# Fitting a nanobody to a helical face of PatD

A helix uses most of its backbone hydrogen-bonding capacity internally, so a binder must largely grip its side chains. At this site on PatD, the cyanobacterial heterocyst frequency control protein, many of those side chains belong to alanine and threonine and offer little surface to bury.

Target sequence: MILSEDRRQCYQELQRALEQLQRTAAQDNLDRAALAIEYTKVQQFFGNQIMKAESDELDASETPPEQSYLTEIHKQLRLLGTDVTFLQASRQPATAEARQTATIARLNTLIGYCGALLQKNSGSSGPAQIQN

Starting nanobody: EVQLVESGGGLVQTGDSLRLSCAASGSIFSRGVFAWFRQAPGKQRELVARVINEDLPSYADFAKVRFTISRDTAKQTVYLQMSSLRPEDTAVYYCAVFGADGDYWGQGTQVTVSS

Predicted structure:
């Protein structure tokens, strides 16, 4: 899978933003306002800079392997929005703690998808880590 | 299919230690966020501890000093080491794993701490 340099930089920025969002989501005293602001920035960046679904710019740099990661990232970002909305409204500590943990786990997956895209683009036989 | 099996609960005395185990099946172990929750009679379920990524633990305030969460990747097992147990620790303890496609819960293991 080969990404253009522009696409590579976009996924790097997305990954950094997701990592920041995860740090916010993992706080013992969750700052719900910061969580919502940071999520909104991630969603806007993704839509404007990565998806380009409403743009006339048809970029052939999107390959079939990138497209399947992009589909999963899009799905998980929508579900992440549902998590953020739930956490904004939650009043029950028990359910909020479980949803917060689920949010952290979804962010792990999203960060991993970005990492997989960036690792494959960086290299021929770079250090591949195999987990059985 | 993900299955979680807790073990190690039981009746102990105040001051005792107890190690809970949670065996996980399936591929979720390496990517999931593992957590222990507990529910005492008449109370809401509450977080005890979770492993956020790889080996980074996070604890509820009541657990920070006396409890330790850990993972053994080779055995696909998550542990909760509890020390200096008190009667207020009496609860059903649940292992859970959270992933992008949902959460999975064990059936729970009873811990009872007598004075």
């Amino acid at each position: 899978m080969i990404l253009s340099e522009d696409r590579r930089q976009c996924y790097q920025e997305l990954q950094r933003a997701l990592e920041q969002l995860q740090r916010t989501a993992a706080q013992d005293n969750l700052d719900r306002a910061a969580l919502a602001i940071e999520y909104t920035k991630v969603q806007q960046f993704f839509g404007n800079q990565i998806m380009k679904a409403e743009s006339d710019e048809l970029d052939a740099s999107e390959t079939p392997p990138e497209q399947s990661y992009l589909t999963e990232i899009h799905k998980q970002l929508r579900l992440l929005g549902t998590d953020v909305t739930f956490l904004q409204a939650s009043r029950q500590p028990a359910t909020a703690e479980a949803r917060q943990t689920a949010t952290i786990a979804r962010l792990n997956t999203l960060i991993g998808y970005c990492g997989a895209l960036l690792q494959k683009n960086s290299g021929s036989s770079g250090p591949a880590q195999i987990q059985n | 299919e993900v299955q979680l099996v807790e073990s190690g609960g039981g009746l102990v005395q105040t001051g005792d230690s107890l190690r809970l185990s949670c065996a996980a099946s399936g591929s979720i172990f390496s990517r999931g966020v593992f957590a222990w929750f507990r529910q005492a009679p008449g109370k809401q379920r509450e977080l005890v501890a979770r492993v956020i990524n790889e080996d980074l633990p996070s604890y509820a305030d009541f657990a920070k000093v006396r409890f330790t969460i850990s993972r053994d990747t080779a055995k696909q097992t998550v542990y909760l080491q509890m020390s200096s147990l008190r009667p207020e620790d009496t609860a059903v303890y649940y292992c859970a794993v959270f992933g992008a496609d949902g959460d999975y819960w064990g059936q729970g293991t009873q811990v009872t701490v007598s004075s």

Each chain is numbered sequentially, without an antibody numbering scheme. All structures and binding changes were computational predictions, with nothing measured at the bench. Each variant was made from the best design so far, called the parent.

## F98I and A100E

In the binder's CDR3, Phe98 lay against target Ala98, Thr101 and Ala102, and Ala100 against target Thr109. With isoleucine and glutamate in their places, the variant was a far poorer predicted binder. It had no reliable pose, but lost aromatic surface or an ill-placed charge could have been responsible.

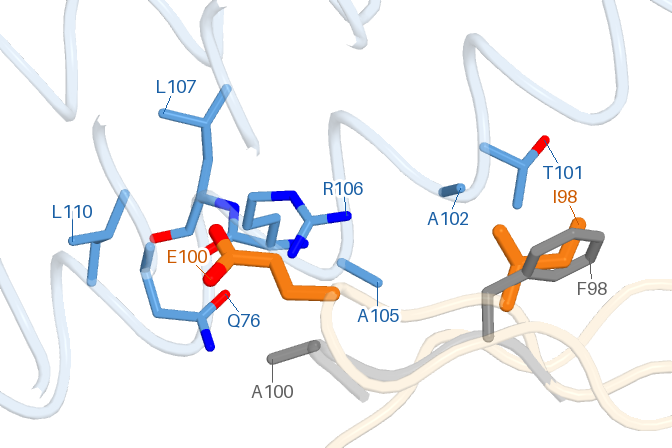
F98I and A100E overlaid on the parent's pose, with old side chains gray, new ones orange, and target residues, including Thr101, Ala102 and Arg106, blue. Here and below, any dashes link polar atoms that lie close in one sampled model; the text counts only contacts that most of the models share.

## R31N and L56Q

Arg31 in CDR1 only grazed target Asn108, and Leu56 in CDR2 made no lasting contact. Computed binding went up, and this variant became the parent. Asn31 formed a backbone hydrogen bond with target Asn108 and packed against it and Thr109, while Gln56 found no steady partner. The shorter amide probably fitted the helix better, although neither substitution was tested alone.

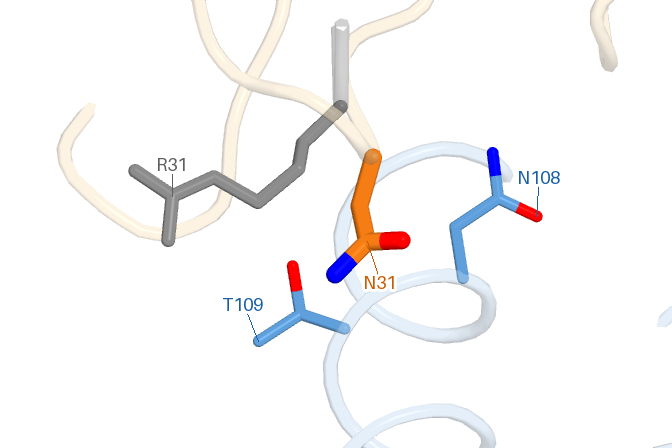
R31N beside target Asn108 and Thr109.

## G32D and G102P

Two binder glycines were replaced: Gly32, which brushed target Asn108, and Gly102, which had no stable contact. The pair was predicted to be strongly deleterious, and no dependable complex emerged. Glycine permits backbone angles that other residues resist, so either loop may have been distorted.

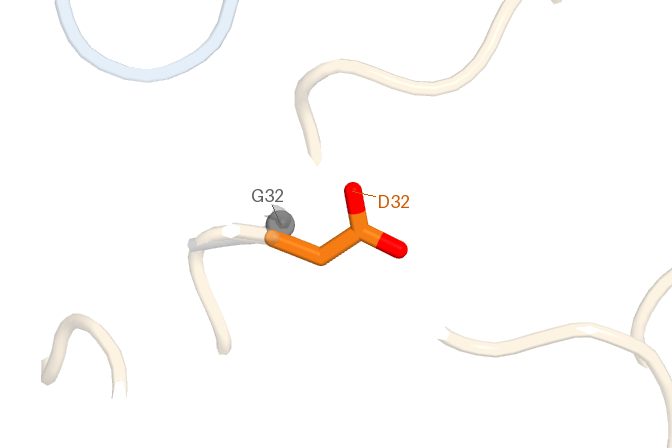
G32D overlaid on the parent's pose, with no target residue near enough to draw.

## N31L, G99T and G102P

Binder Asn31 engaged target Asn108 and Thr109, Gly99 skimmed target Ala105, and Gly102 lacked a partner. Computed binding fell sharply. Leu31 lost the hydrogen bond and scarcely reached Asn108, whereas contacts at the other two positions were unchanged. That loss was a plausible cause, though proline may also have strained CDR3.

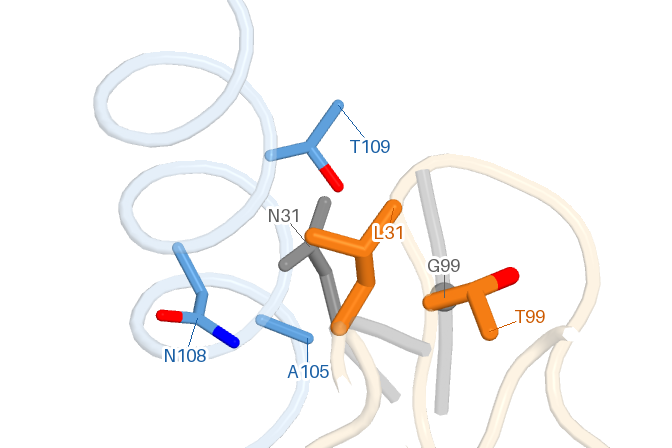
N31L and G99T with target Ala105, Asn108 and Thr109.

## N31D, V33L and S58I

Besides Asn31, the partner of target Asn108, this variant altered binder Val33, seated on target Thr101, Ile104 and Ala105, and binder Ser58, marginally touching target Asp28. It was far inferior by the score and could not be placed with confidence. Leucine may have crowded the helix, or aspartate may have resisted burial.

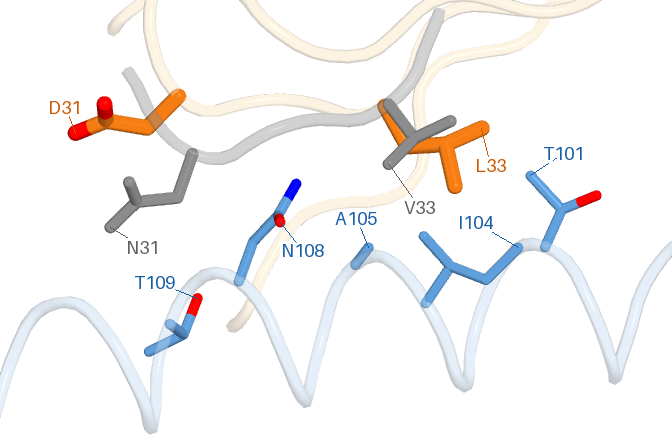
V33L and N31D on the parent's pose, near target Thr101, Ile104, Ala105 and Asn108.

## I52L and F98L

Binder Ile52 rested on target Ile104 and made a backbone hydrogen bond with Asn108; binder Phe98 covered the patch around target Ala102. With leucine at both positions, the nanobody was predicted to bind much more weakly. Its pose was uncertain. Since both positions stayed hydrophobic, shape probably mattered at one or both.

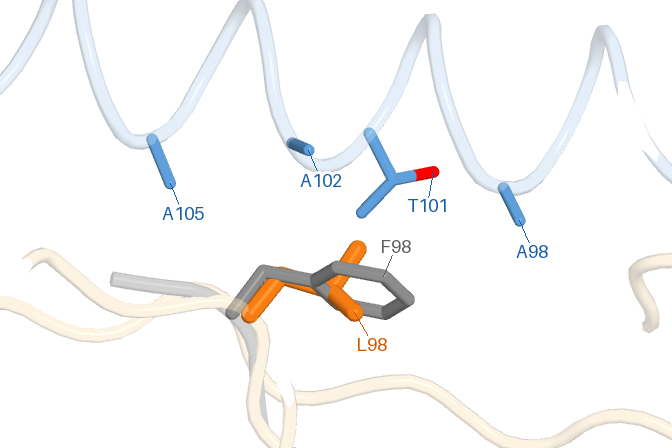
F98L on the parent's pose, facing target Ala98, Thr101, Ala102 and Ala105.

## G32D and G99T

Binder Gly32 and Gly99 lightly touched target Asn108 and Ala105, respectively. Giving both side chains sent computed binding steeply down. No trustworthy pose remained to explain this, although aspartate might have disturbed CDR1.

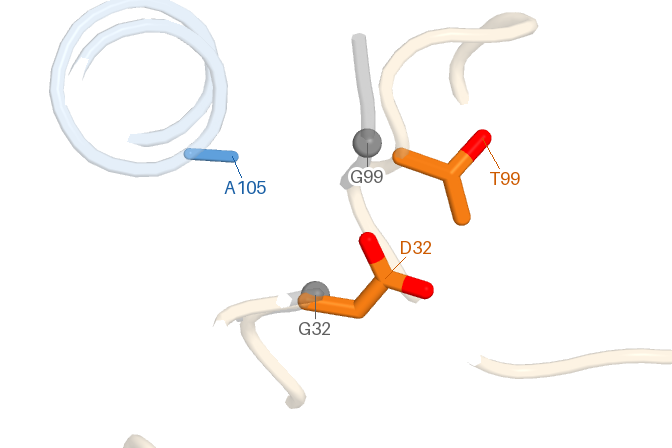
G99T and G32D on the parent's pose, with target Ala105.

## N31H, N53T and A100W

Target Asn108 was hydrogen-bonded to binder Asn31 and grazed by Asn53. Binder Ala100 had a backbone hydrogen bond with target Arg106 and leaned on Thr109. The variant was a much poorer predicted binder. His31 kept its hydrogen bond but lost its packing, Trp100 kept its packing but lost its bond, and Thr53 still grazed Asn108. The two rings may have been too bulky to sit closely.

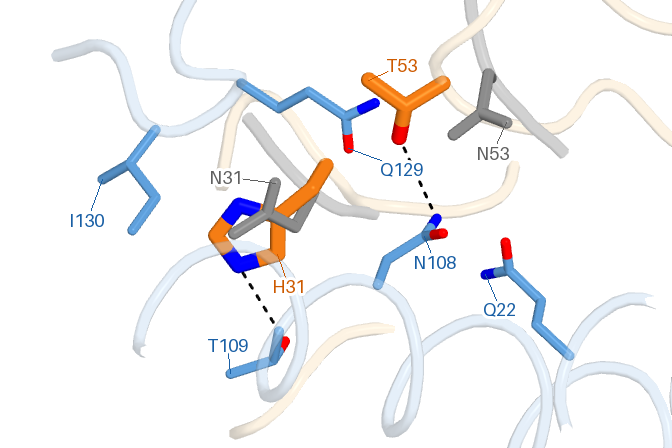
N31H and N53T near target Gln22, Asn108 and Thr109.

## R50N and A100R

Arg50 in CDR2 hydrogen-bonded to target Thr101 and lay along it and Ile104, while binder Ala100 met target Arg106 and Thr109. These substitutions were predicted to be severely deleterious, leaving no credible pose. Asparagine may have lacked the reach needed at one position, and arginine the room at the other.

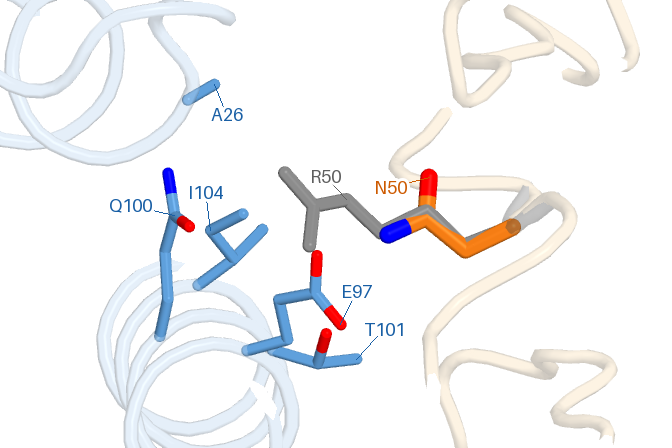
R50N on the parent's pose, near target Glu97, Gln100, Thr101 and Ile104.

## R50L, F98S and G99L

Binder Arg50 and Phe98 both contacted target Thr101, and Gly99 sat at the edge of target Ala105. Computed binding dropped far below the parent's. New contacts could not be assigned, but removing a hydrogen-bond donor and an aromatic ring together probably undermined the central interface.

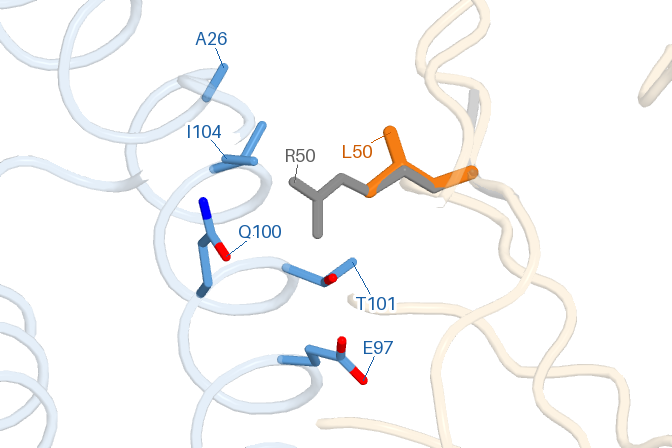
R50L on the parent's pose, near target Glu97, Gln100, Thr101 and Ile104.

## G32D, I52L and G99Y

Of these binder residues, only Ile52 had substantial contacts, with target Ile104 and Asn108; the glycines made glancing ones. The variant was greatly inferior by the score. Its placement was unresolved, leaving altered packing and loop distortion as possible causes.

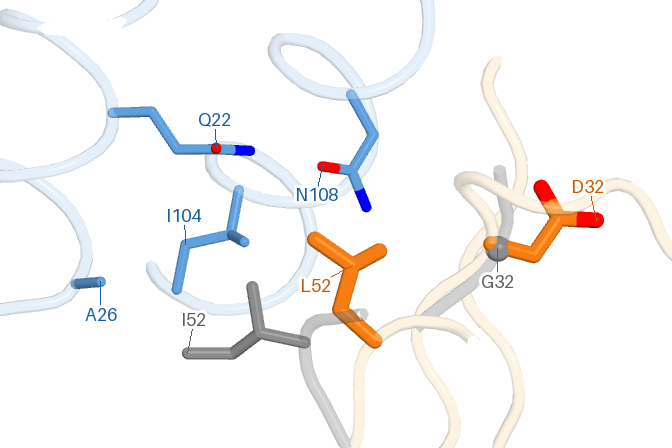
I52L and G32D on the parent's pose, with target Ile104 and Asn108.

## R50V, F98Q and A100V

Binder Arg50, Phe98 and Ala100 together spanned the target helix from Ala98 to Thr109. Much weaker binding was predicted after their replacement, and no convincing pose was found. Valine lacks arginine's polar tip and glutamine lacks phenylalanine's ring, so several contacts may have failed together.

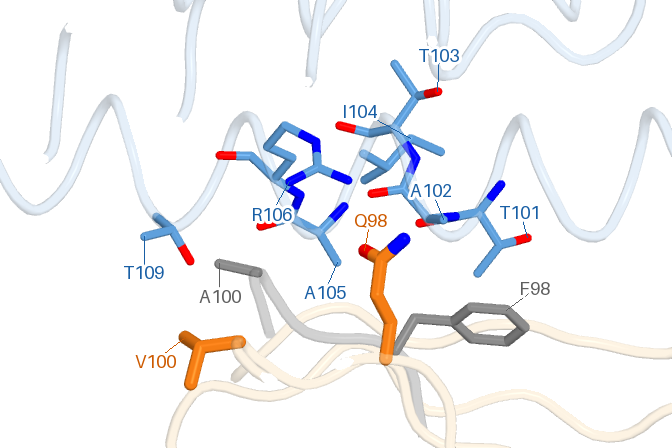
F98Q and A100V on the parent's pose, along target Thr101, Ala102, Arg106 and Thr109.

## F29S, G99T and D103S

Neither Phe29 in CDR1 nor Asp103 in CDR3 had a steady target partner, and binder Gly99 just reached target Ala105. The combination was predicted to be beneficial and became the parent. The contacts did not explain why: the serines remained unengaged, and Thr99 only skimmed Ala105. G99T had appeared in two poorer variants, so its companions there may have caused those losses.

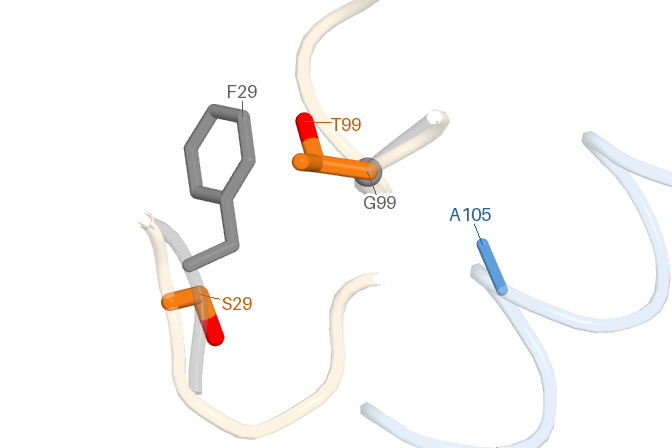
G99T and F29S, with target Ala105.

## R50W, S58K and T99F

Binder Arg50 now lay against target Gln100, Thr101 and Ile104, still hydrogen-bonded to Thr101. Binder Ser58 brushed target Ala26 and Asp28, and Thr99 brushed target Ala105. Computed binding went down heavily, with no reliable pose. Any of the three bulky replacements could have obstructed the approach to the target.

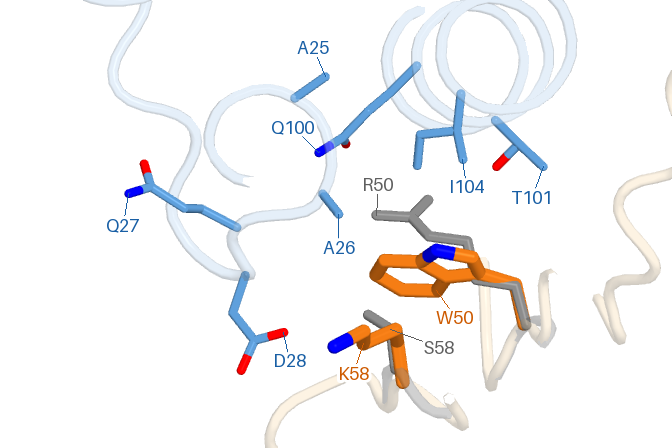
R50W and S58K on the parent's pose, near target Ala26, Asp28, Gln100, Thr101 and Ile104.

## N53T and P57S

In CDR2, Asn53 packed against target Asn108, while Pro57 had no persistent contact. This variant was predicted to bind more tightly and was kept. Thr53 only grazed target Gln22 and Asn108, and Ser57 stayed unengaged. Elsewhere, binder Arg50 gained hydrogen bonds to target Gln100 and the Glu97 backbone, and binder Ile52 recovered its backbone bond with target Asn108. The substitutions may therefore have acted indirectly, by letting CDR2 settle differently.

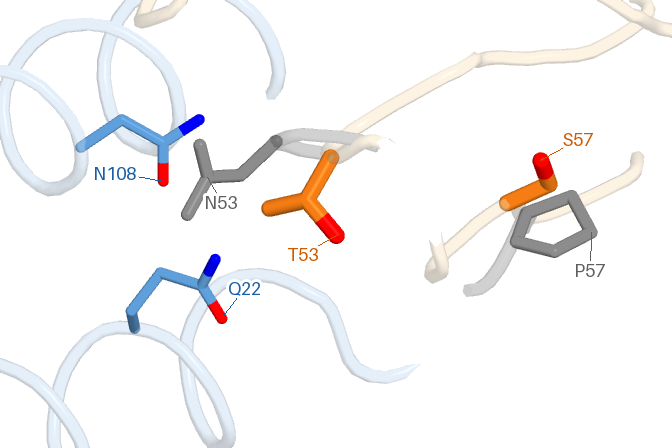
N53T and P57S, with target Gln22 and Asn108.

## The resulting design and what the site favored

That last variant was the best overall and a far better predicted binder than the start, with a confidently modelled interface. It carried F29S, R31N, N53T, L56Q, P57S, G99T and D103S.

Final sequence: EVQLVESGGGLVQTGDSLRLSCAASGSISSNGVFAWFRQAPGKQRELVARVITEDQSSYADFAKVRFTISRDTAKQTVYLQMSSLRPEDTAVYYCAVFTADGSYWGQGTQVTVSS

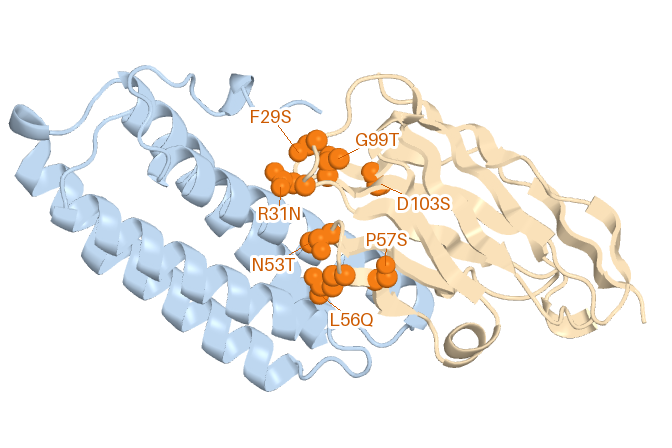
The final complex, with the target pale blue, the binder pale orange and side chains that differ from the start as orange spheres.

The predictions favored closely fitted nonpolar side chains along the target helix from Ala98 to Thr109: branched Val33 and Ile52, aromatic Phe98 and small Ala100 on the binder. Polar contacts completed the fit, with a compact asparagine at binder position 31 facing target Asn108, and a long arginine at position 50 reaching target Glu97, Gln100 and Thr101. Around this core, binder Phe37 and Leu47 met target Glu97, binder Gln44 and Gln56 hydrogen-bonded to target Gln92 and Gln22, respectively, and binder Lys64 formed a salt bridge with target Asp28.

Every variant that replaced binder Gly32, Val33, Arg50, Ile52, Phe98, Ala100, Gly102 or the acquired Asn31 had much lower computed binding, although none isolated a single substitution. The predictions thus favored preserving those residues, avoiding bulky additions against the helix, and placing modest, uncharged polar side chains at the margins of the interface.